# An antibody Fv against a MoaD/ThiS family protein

The target is a MoaD/ThiS family protein from Nitrososphaerota.

Target sequence: MITLKLLGSIKKYCGKESIIVHEKEIMISSIFSILYQNMSNSKHIDTENLLILINGVDLSISGNGKKIKSGDIVTIANLVHGG

Starting Fv, numbered sequentially along each chain: VH: DVQLQESGPSLVKPSQTLSLTCSVTGDRNTGRFKSWIRKFPGNRLEYMGYVLSTGGKDYNPSLKSRISITRDTSKNQYYLDLNSVTTEDTATYYCANWFLPYWGQGTLVTVSA VL: DIVLTQSPATLSVTPGNSVSLSCRASQSVSGPLHWYQQKSHESPRLLIKYASYLNSGIPSRFSGSGSGTDFTLSINSVETEDFGMYFCQQDYTEWDTFGGGTKLEIK

Structure prediction before any mutation:
Amino acid sequence: MITLKLLGSIKKYCGKESIIVHEKEIMISSIFSILYQNMSNSKHIDTENLLILINGVDLSISGNGKKIKSGDIVTIANLVHGG
Amino acid sequence: DVQLQESGPSLVKPSQTLSLTCSVTGDRNTGRFKSWIRKFPGNRLEYMGYVLSTGGKDYNPSLKSRISITRDTSKNQYYLDLNSVTTEDTATYYCANWFLPYWGQGTLVTVSA
Amino acid sequence: DIVLTQSPATLSVTPGNSVSLSCRASQSVSGPLHWYQQKSHESPRLLIKYASYLNSGIPSRFSGSGSGTDFTLSINSVETEDFGMYFCQQDYTEWDTFGGGTKLEIK
């Protein structure tokens, strides 16, 4: 199972702290499809302003590329803007 | 605000290496994925591969023996090298940001003797 | 790889009329199916994301529907600025694939 941990405004928009995905493997794009299914149509996810961690490591550093596998914990939050 | 601009030669001879540069400006937190996509005559689009800011990369299996995608983070530039080109590699080449909300203008590369 | 087949290849329409463009996938796509517009000499523009979600700044005359293998882009009351190429794209699998496109042209 894949666990999506939702923080901050993402948690608020989806009304959930976590979502369990019952798949062996998905692409990261499927996570955004799942998030949109759990949000009102008036909300948008700006992927340029997201923190995405795979098992505590930023997606761009983790080496996973696009893939999320069973056992992974994916953390998703909006970044706090400094400027 | 993110802008991507492709550059490189517009004409390449068969059997040579096609080399293109993507220059990125206006990035705030973007070093995640940069992708190369090409559009053939007749409007068929092909996803070629991607690179992460950390150098992690993966390539479309149809191209994997001929393609290299690299980056220079100090210049915020991303590179495409396609070896052993033929006339069938004639296309408009785009670099694109993560999840394809931002595309460069594209650059036409013609492969011809 | 998932093959996306768009139909028709060319669609001629008088401005003010409504149209529907088809994208059919060779295998089921569970959500990540997107629609782009590309006008001559321009970059592709994202219209619809995740089958049915309108991208920010896109006019409400555009809508997307469908699931599984059959997806539709609808344009209500086509305007002259809408003529150009339309592509579907999936990123459900590791390797993104694109449809062959539909050219929307003035009748």
């Amino acid at each position: 199972m894949i666990t999506l941990k939702l923080l901050g405004s993402i948690k608020k928009y989806c009304g959930k702290e976590s979502i369990i995905v019952h798949e062996k493997e998905i692409m990261i794009s499927s996570i955004f499809s799942i998030l949109y299914q759990n949000m009102s149509n008036s909300k948008h996810i700006d992927t340029e302003n997201l923190l995405i961690l795979i098992n505590g490591v930023d997606l761009s550093i983790s080496g996973n590329g696009k893939k999320i596998k069973s056992g992974d914990i994916v953390t998703i939050a909006n970044l706090v803007h400094g400027g | 605000d993110v802008q991507l601009q492709e550059s490189g030669p517009s004409l390449v001879k068969p059997s040579q290496t096609l080399s293109l540069t993507c220059s990125v400006t206006g990035d705030r937190n973007t070093g995640r994925f940069k992708s190369w996509i090409r559009k053939f005559p007749g409007n068929r689009l092909e996803y070629m591969g991607y690179v992460l800011s950390t150098g992690g990369k993966d390539y479309n299996p149809s191209l994997k023996s001929r393609i290299s995608i690299t980056r220079d983070t100090s210049k915020n530039q991303y590179y495409l090298d396609l070896n052993s080109v033929t006339t069938e590699d004639t296309a408009t080449y785009y670099c694109a940001n993560w999840f394809l909300p931002y595309w460069g203008q594209g650059t036409l590369v013609t492969v011809s003797a | 790889d998932i093959v996306l087949t768009q139909s028709p290849a060319t669609l001629s329409v008088t401005p003010g009329n409504s149209v529907s463009l088809s994208c059919r996938a060779s295998q089921s796509v569970s959500g990540p199916l997107h629609w782009y517009q590309q006008k001559s000499h321009e970059s592709p523009r994202l219209l619809i994301k995740y089958a049915s979600y309108l991208n920010s700044g896109i006019p409400s005359r555009f809508s997307g529907s469908g699931s599984g293998t059959d997806f539709t882009l609808s344009i209500n009351s086509v305007e002259t600025e809408d003529f150009g190429m339309y592509f579907c794209q999936q990123d459900y699998t590791e390797w993104d694939t694109f449809g062959g496109g539909t050219k929307l042209e003035i009748k």

All structures and binding changes described here are computational predictions, not laboratory measurements.

## Trial 1: heavy-chain P101T

Heavy-chain P101, in CDR-H3, has no stable contact with the target. Replacing it with threonine is expected to enhance affinity, and this design becomes the parent. The threonine only grazes target T47, while the hydrogen bond to the target S60 backbone passes from heavy-chain T54 to S53. Removing proline's constraint may let the loop settle more favorably.

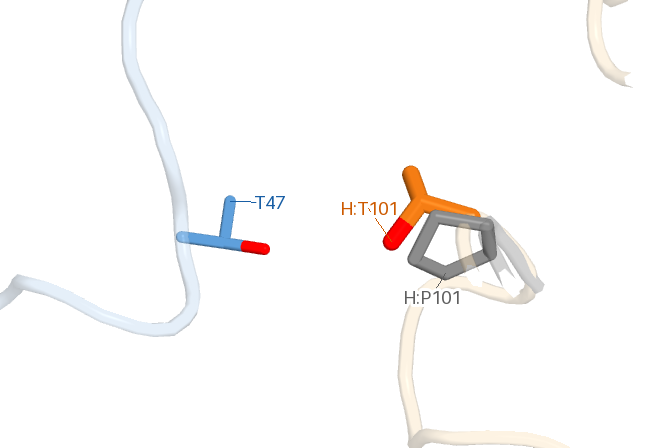
Heavy-chain P101T near target T47, with the old side chain gray, the new one orange and target residues blue. The close-ups each come from a single predicted structure, whose polar contacts are dashed; some don't hold up in repeat predictions, and the text doesn't count them.

## Trial 2: light-chain Y53N

Light-chain Y53, in CDR-L2, rests against target Y36 and hydrogen-bonds to its backbone. Asparagine here is expected to reduce affinity, so the parent stays. Contact with Y36 persists, but the hydrogen bond goes, as does one from light-chain K49 to Y36. A small amide probably covers this helical tyrosine less well than a ring does.

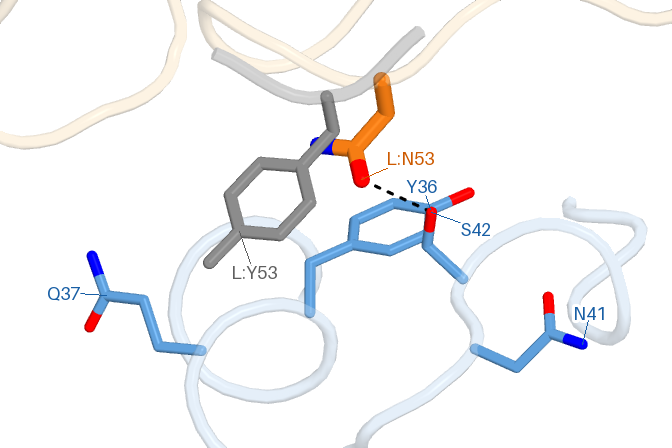
Light-chain Y53N with target Y36, Q37, N41 and S42.

## Trial 3: heavy-chain F33L, light-chain G31Y/T93N

In CDR-H1, heavy-chain F33 brushes target L59, S60 and G65. Light-chain G31 (CDR-L1) and T93 (CDR-L3) lightly contact target S33 and M27, respectively. The combination is expected to hurt badly and is dropped. The complex cannot be modelled with confidence, so there are no contacts to explain the result or single out a substitution.

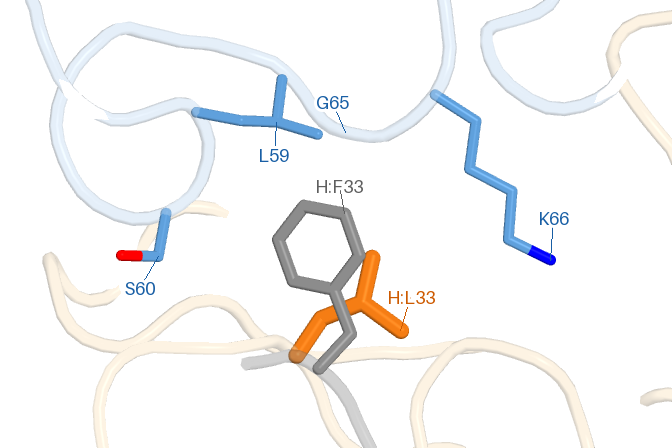
Heavy-chain F33L with target L59, S60, G65 and K66.

## Trial 4: light-chain Y53F

This substitution removes only the hydroxyl from light-chain Y53, which stacks against target Y36 and bonds to its backbone. Predicted affinity is essentially unchanged, and the parent is kept. Phenylalanine loses the hydrogen bond but preserves the packing. Set beside trial 2, this suggests that the ring matters more than the hydroxyl.

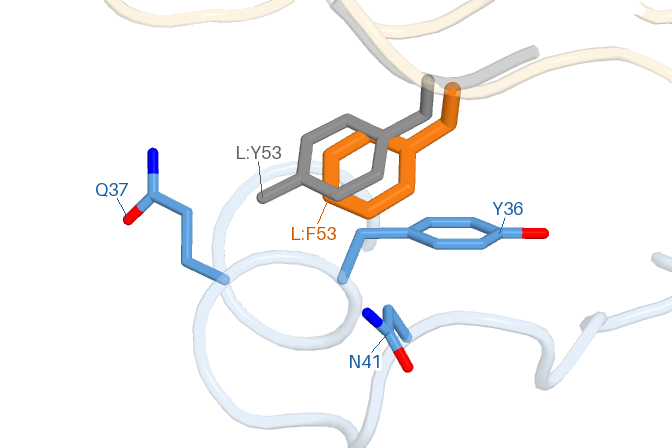
Light-chain Y53F with target Y36, Q37 and N41.

## Trial 5: heavy-chain R32N, light-chain Y50F/Y92F

Heavy-chain R32, in CDR-H1, hydrogen-bonds to the backbone of target T47 and L50 and lies against I52. Light-chain Y50 (CDR-L2) covers target F32, S33 and Y36, while light-chain Y92 (CDR-L3) skims M27 and S30. Together the substitutions are expected to reduce affinity sharply and are discarded. Both phenylalanines keep roughly the old contacts, but the asparagine loses the arginine's. That is a plausible cause, though this trial cannot isolate it.

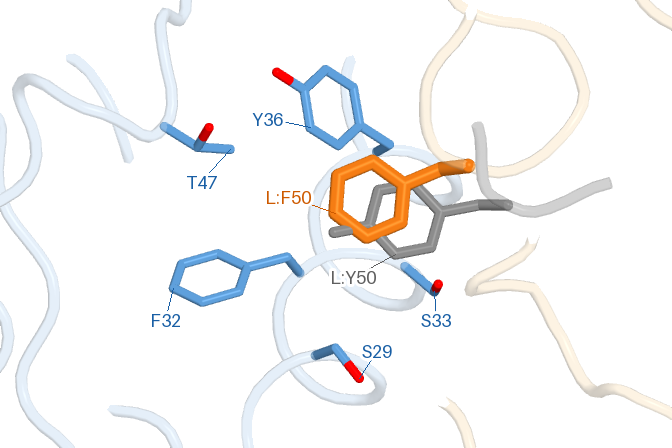
Light-chain Y50F with target S29, F32, S33, Y36 and T47.

## Trial 6: heavy-chain R28S, light-chain Y53W/D96W

Heavy-chain R28, in CDR-H1, hydrogen-bonds to target N49. Light-chain Y53 sits on target Y36, and light-chain D96 (CDR-L3) forms a salt bridge with target K66. This set is expected to hurt considerably, leaving the parent in place. The serine loses steady contact. The tryptophan at 53 reaches Y36 and S42 without the hydrogen bond, and the one at 96 meets K66 without balancing its charge. Any of these changes may contribute.

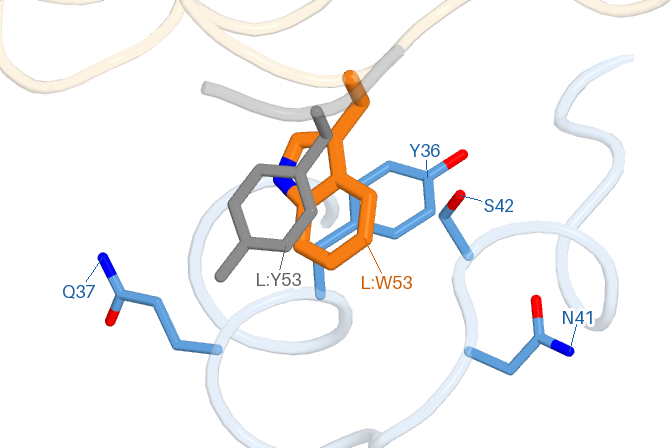
Light-chain Y53W with target Y36, Q37, N41 and S42.

## Trial 7: heavy-chain R32H

Heavy-chain R32, which bonds to the backbone of target T47 and L50, now changes alone. Histidine is expected to reduce affinity and is not adopted. It makes only glancing contact with target T47, E48 and L50, probably because it lacks arginine's reach and its array of donors for backbone carbonyls.

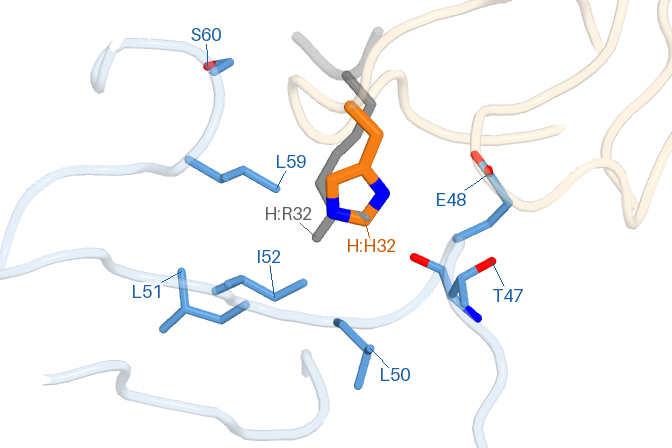
Heavy-chain R32H with target T47, E48, L50, L51, I52, L59 and S60.

## Trial 8: light-chain Y50G

Light-chain Y50 spreads across F32, S33 and Y36 on the target's helix. With glycine, a large loss of affinity is expected, and the parent stands. Only a faint contact with Y36 remains, and light-chain P32 loses target S30. Removing the ring likely leaves a gap over the helix's aromatic face.

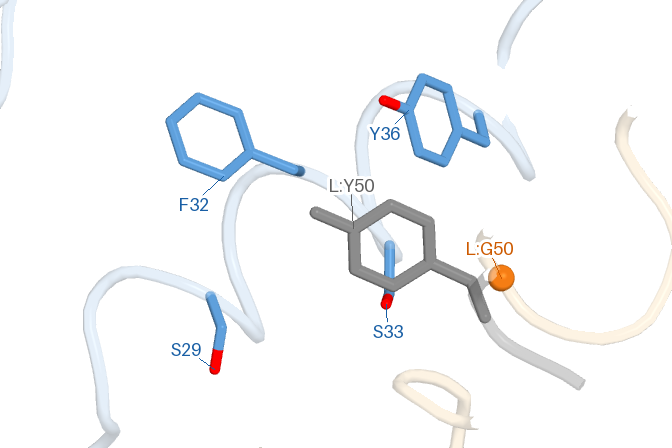
Light-chain Y50G with target S29, F32, S33 and Y36.

## Trial 9: heavy-chain R28Q/S53H, light-chain Y53L

Heavy-chain R28 hydrogen-bonds to target N49, heavy-chain S53 (CDR-H2) to the S60 backbone, and light-chain Y53 to the Y36 backbone. Changing them together is expected to reduce affinity greatly, so none carries forward. Each of those bonds disappears, although the leucine still leans on Y36. The losses may add up, but their shares cannot be separated.

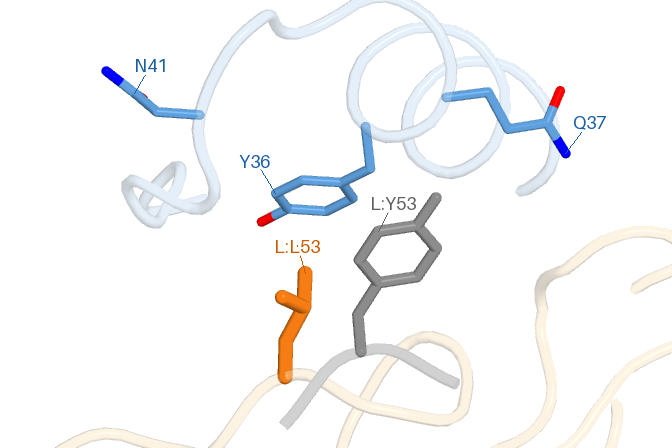
Light-chain Y53L with target Y36, Q37 and N41.

## Trial 10: heavy-chain R32S

Serine replaces heavy-chain R32, the partner of target T47, L50 and I52. The substitution is expected to hurt, and the arginine stays. Serine reaches none of those residues and only brushes target S60. As with asparagine and histidine, a shorter polar side chain seems unable to span the distance.

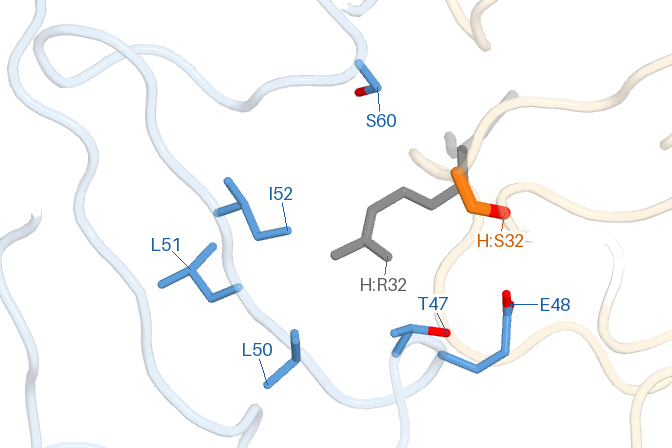
Heavy-chain R32S with target T47, E48, L50, L51, I52 and S60.

## Trial 11: heavy-chain G31Y

Heavy-chain G31, in CDR-H1, makes marginal contact with target S60. Tyrosine is expected to neither help nor hurt appreciably, and the parent is retained. Its backbone hydrogen-bonds to S60, while heavy-chain R32 trades its bond to target T47 for a salt bridge with target D58. The position apparently tolerates bulk, with gains and losses perhaps cancelling.

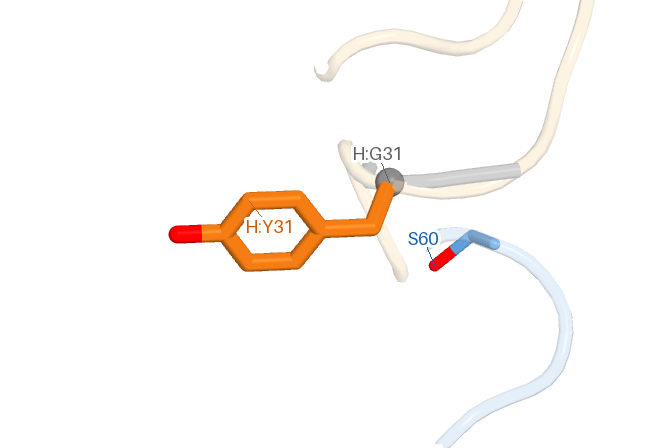
Heavy-chain G31Y with target S60.

## Trial 12: light-chain E94F

Light-chain E94, in CDR-L3, contacts target M27 and forms a salt bridge with target K67. Lower affinity is expected with phenylalanine, which is set aside. It keeps M27 and gains a backbone hydrogen bond to target K66, but these probably do not make up for the lost charge pair.

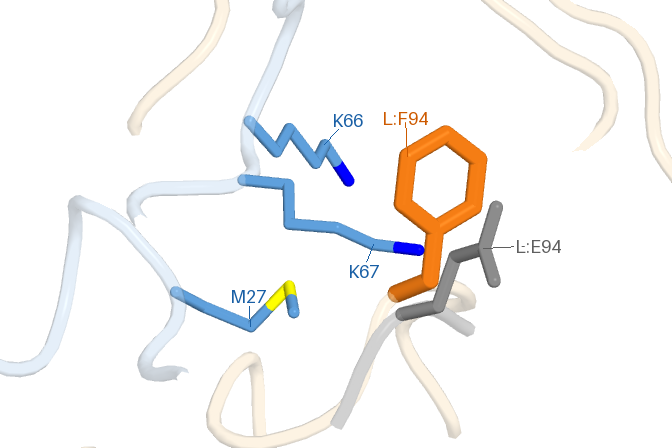
Light-chain E94F with target M27, K66 and K67.

## Trial 13: heavy-chain L52D

Heavy-chain L52, in CDR-H2, sits at the fringe of target G63 and G65. Aspartate is expected to help, and this design becomes the parent. Its contacts are just as light, although light-chain E94 regains a backbone hydrogen bond to target K66. The contacts do not clearly explain the gain; a polar residue may simply suit this loosely packed spot.

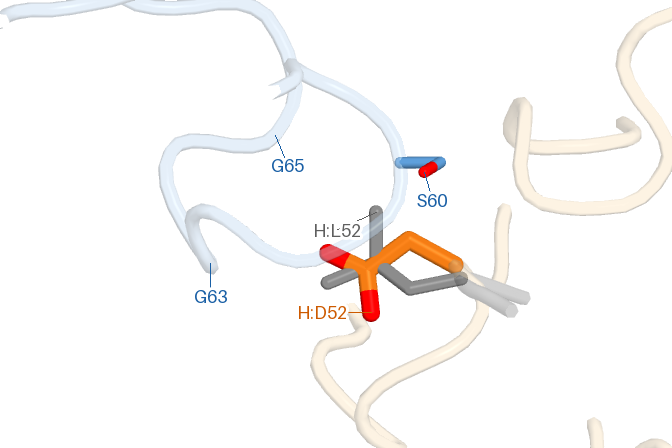
Heavy-chain L52D with target S60, G63 and G65.

## Trial 14: heavy-chain S53T

Heavy-chain S53 nestles against target S60 and hydrogen-bonds to its backbone. Adding threonine's methyl group is expected to reduce affinity, so serine remains. The local contacts survive and offer no explanation, though light-chain E94 loses its backbone bond to target K66.

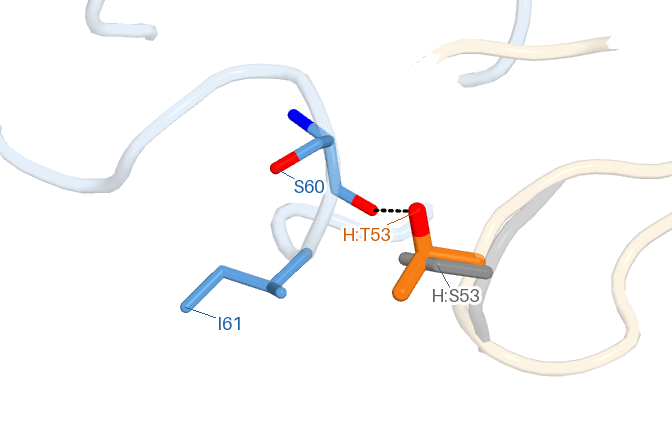
Heavy-chain S53T with target S60 and I61.

## Trial 15: heavy-chain G31R/T54G, light-chain P32N

Heavy-chain G31 grazes target S60, and heavy-chain T54 (CDR-H2) lies against target I61. Light-chain P32, in CDR-L1, rests on target S29, S30 and S33. The combination is expected to enhance affinity and becomes the parent.

The new arginine forms a salt bridge with target D58, the glycine bonds backbone to backbone with S60, and the asparagine hydrogen-bonds to S30. Light-chain Y50 also gains a bond to the S29 backbone, while heavy-chain S53 loses its bond to S60. Better polar pairing probably accounts for the gain, but no single substitution can be credited.

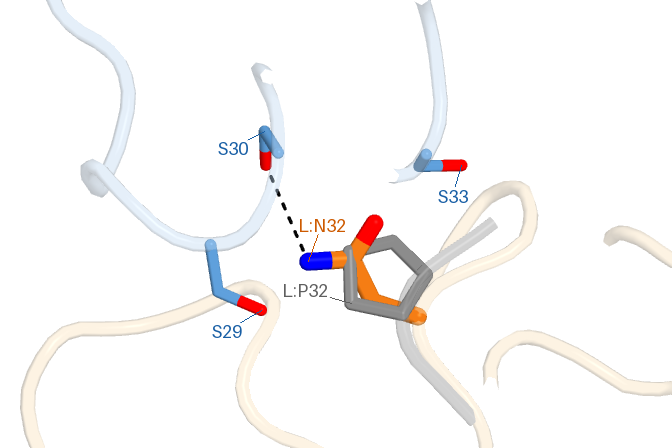
Light-chain P32N with target S29, S30 and S33.

## Trial 16: heavy-chain D52G, light-chain Y92V/E94Y

Heavy-chain D52 now sits against target S60, and light-chain Y92 skims target M27 and S30. Light-chain E94 contacts M27, bonds to K66 through its backbone and pairs with K67. These substitutions are expected to hurt severely and are not kept. The glycine nearly loses S60, the valine stays peripheral, and the tyrosine touches M27 and K67 without either polar interaction. The missing salt bridge echoes trial 12, though the other substitutions may contribute.

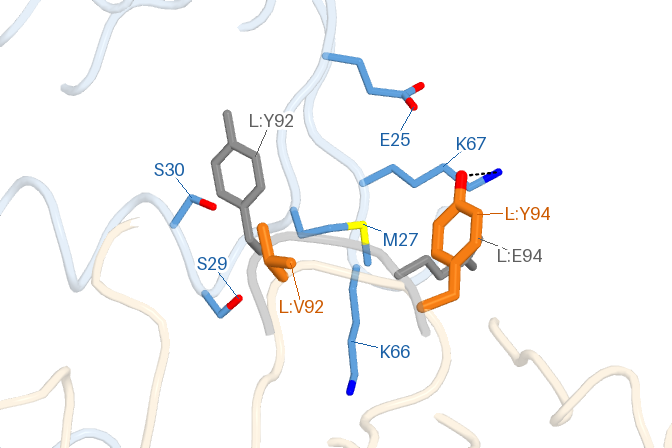
Light-chain E94Y/Y92V with target E25, M27, S29, S30, K66 and K67.

## Trial 17: heavy-chain Y50K

Heavy-chain Y50, in CDR-H2, lies over target G65 and K66 and hydrogen-bonds to the K66 backbone. A steep drop in affinity is expected with lysine, and the parent is unchanged. The new positive charge sits close to K66, which also loses its contact with heavy-chain F33 and its bond to heavy-chain Y47. Repulsion likely compounds the loss of the ring.

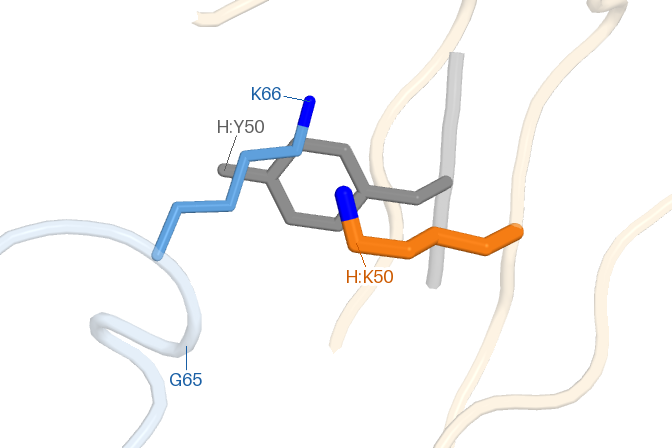
Heavy-chain Y50K with target G65 and K66.

## The final design

The best design comes from trial 15 and carries heavy-chain G31R/L52D/T54G/P101T and light-chain P32N. Its interface is confidently modelled, and its predicted affinity is far higher than that of the starting Fv.

Final sequence: VH: DVQLQESGPSLVKPSQTLSLTCSVTGDRNTRRFKSWIRKFPGNRLEYMGYVDSGGGKDYNPSLKSRISITRDTSKNQYYLDLNSVTTEDTATYYCANWFLTYWGQGTLVTVSA VL: DIVLTQSPATLSVTPGNSVSLSCRASQSVSGNLHWYQQKSHESPRLLIKYASYLNSGIPSRFSGSGSGTDFTLSINSVETEDFGMYFCQQDYTEWDTFGGGTKLEIK

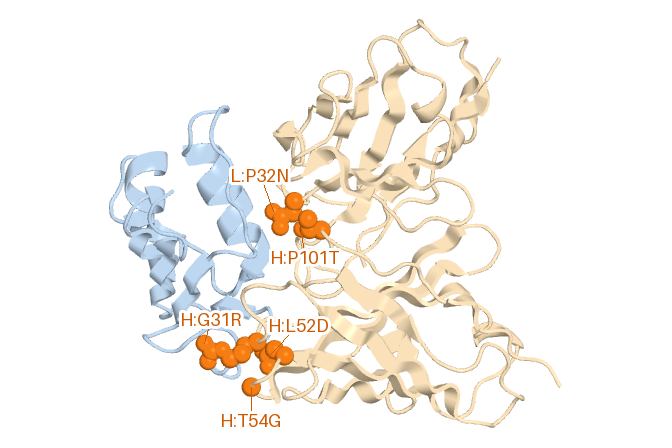
The final complex, with the target pale blue, the Fv pale orange and side chains that differ from the start as orange spheres.

## What the predictions favor

On the target's helix, the predictions favor aromatic cover: light-chain Y50 over F32, S33 and Y36, and tyrosine or phenylalanine at light-chain 53 against Y36. Light-chain N32 and D91 supply hydrogen bonds to target S30 and S29. Heavy-chain W98 and F99, never varied, cover the hydrophobic target residues I28, F32, I52 and L59.

The backbone of target T47 and L50 is best served by a long donor, heavy-chain R32. Target K66 and K67 suit acidic partners, light-chain D96 and E94, with heavy-chain Y50 alongside K66. Heavy-chain R28 and R31 pair with target D46 and D58, although neither is tested alone. Near target S60, the favored heavy-chain residues are small: D52, S53 and G54. Threonine is preferred to proline at heavy-chain 101.

The predictions argue against shortening heavy-chain R32, stripping the rings that cover target Y36, trading the acids at K66 and K67 for aromatics, or placing a positive charge beside K66.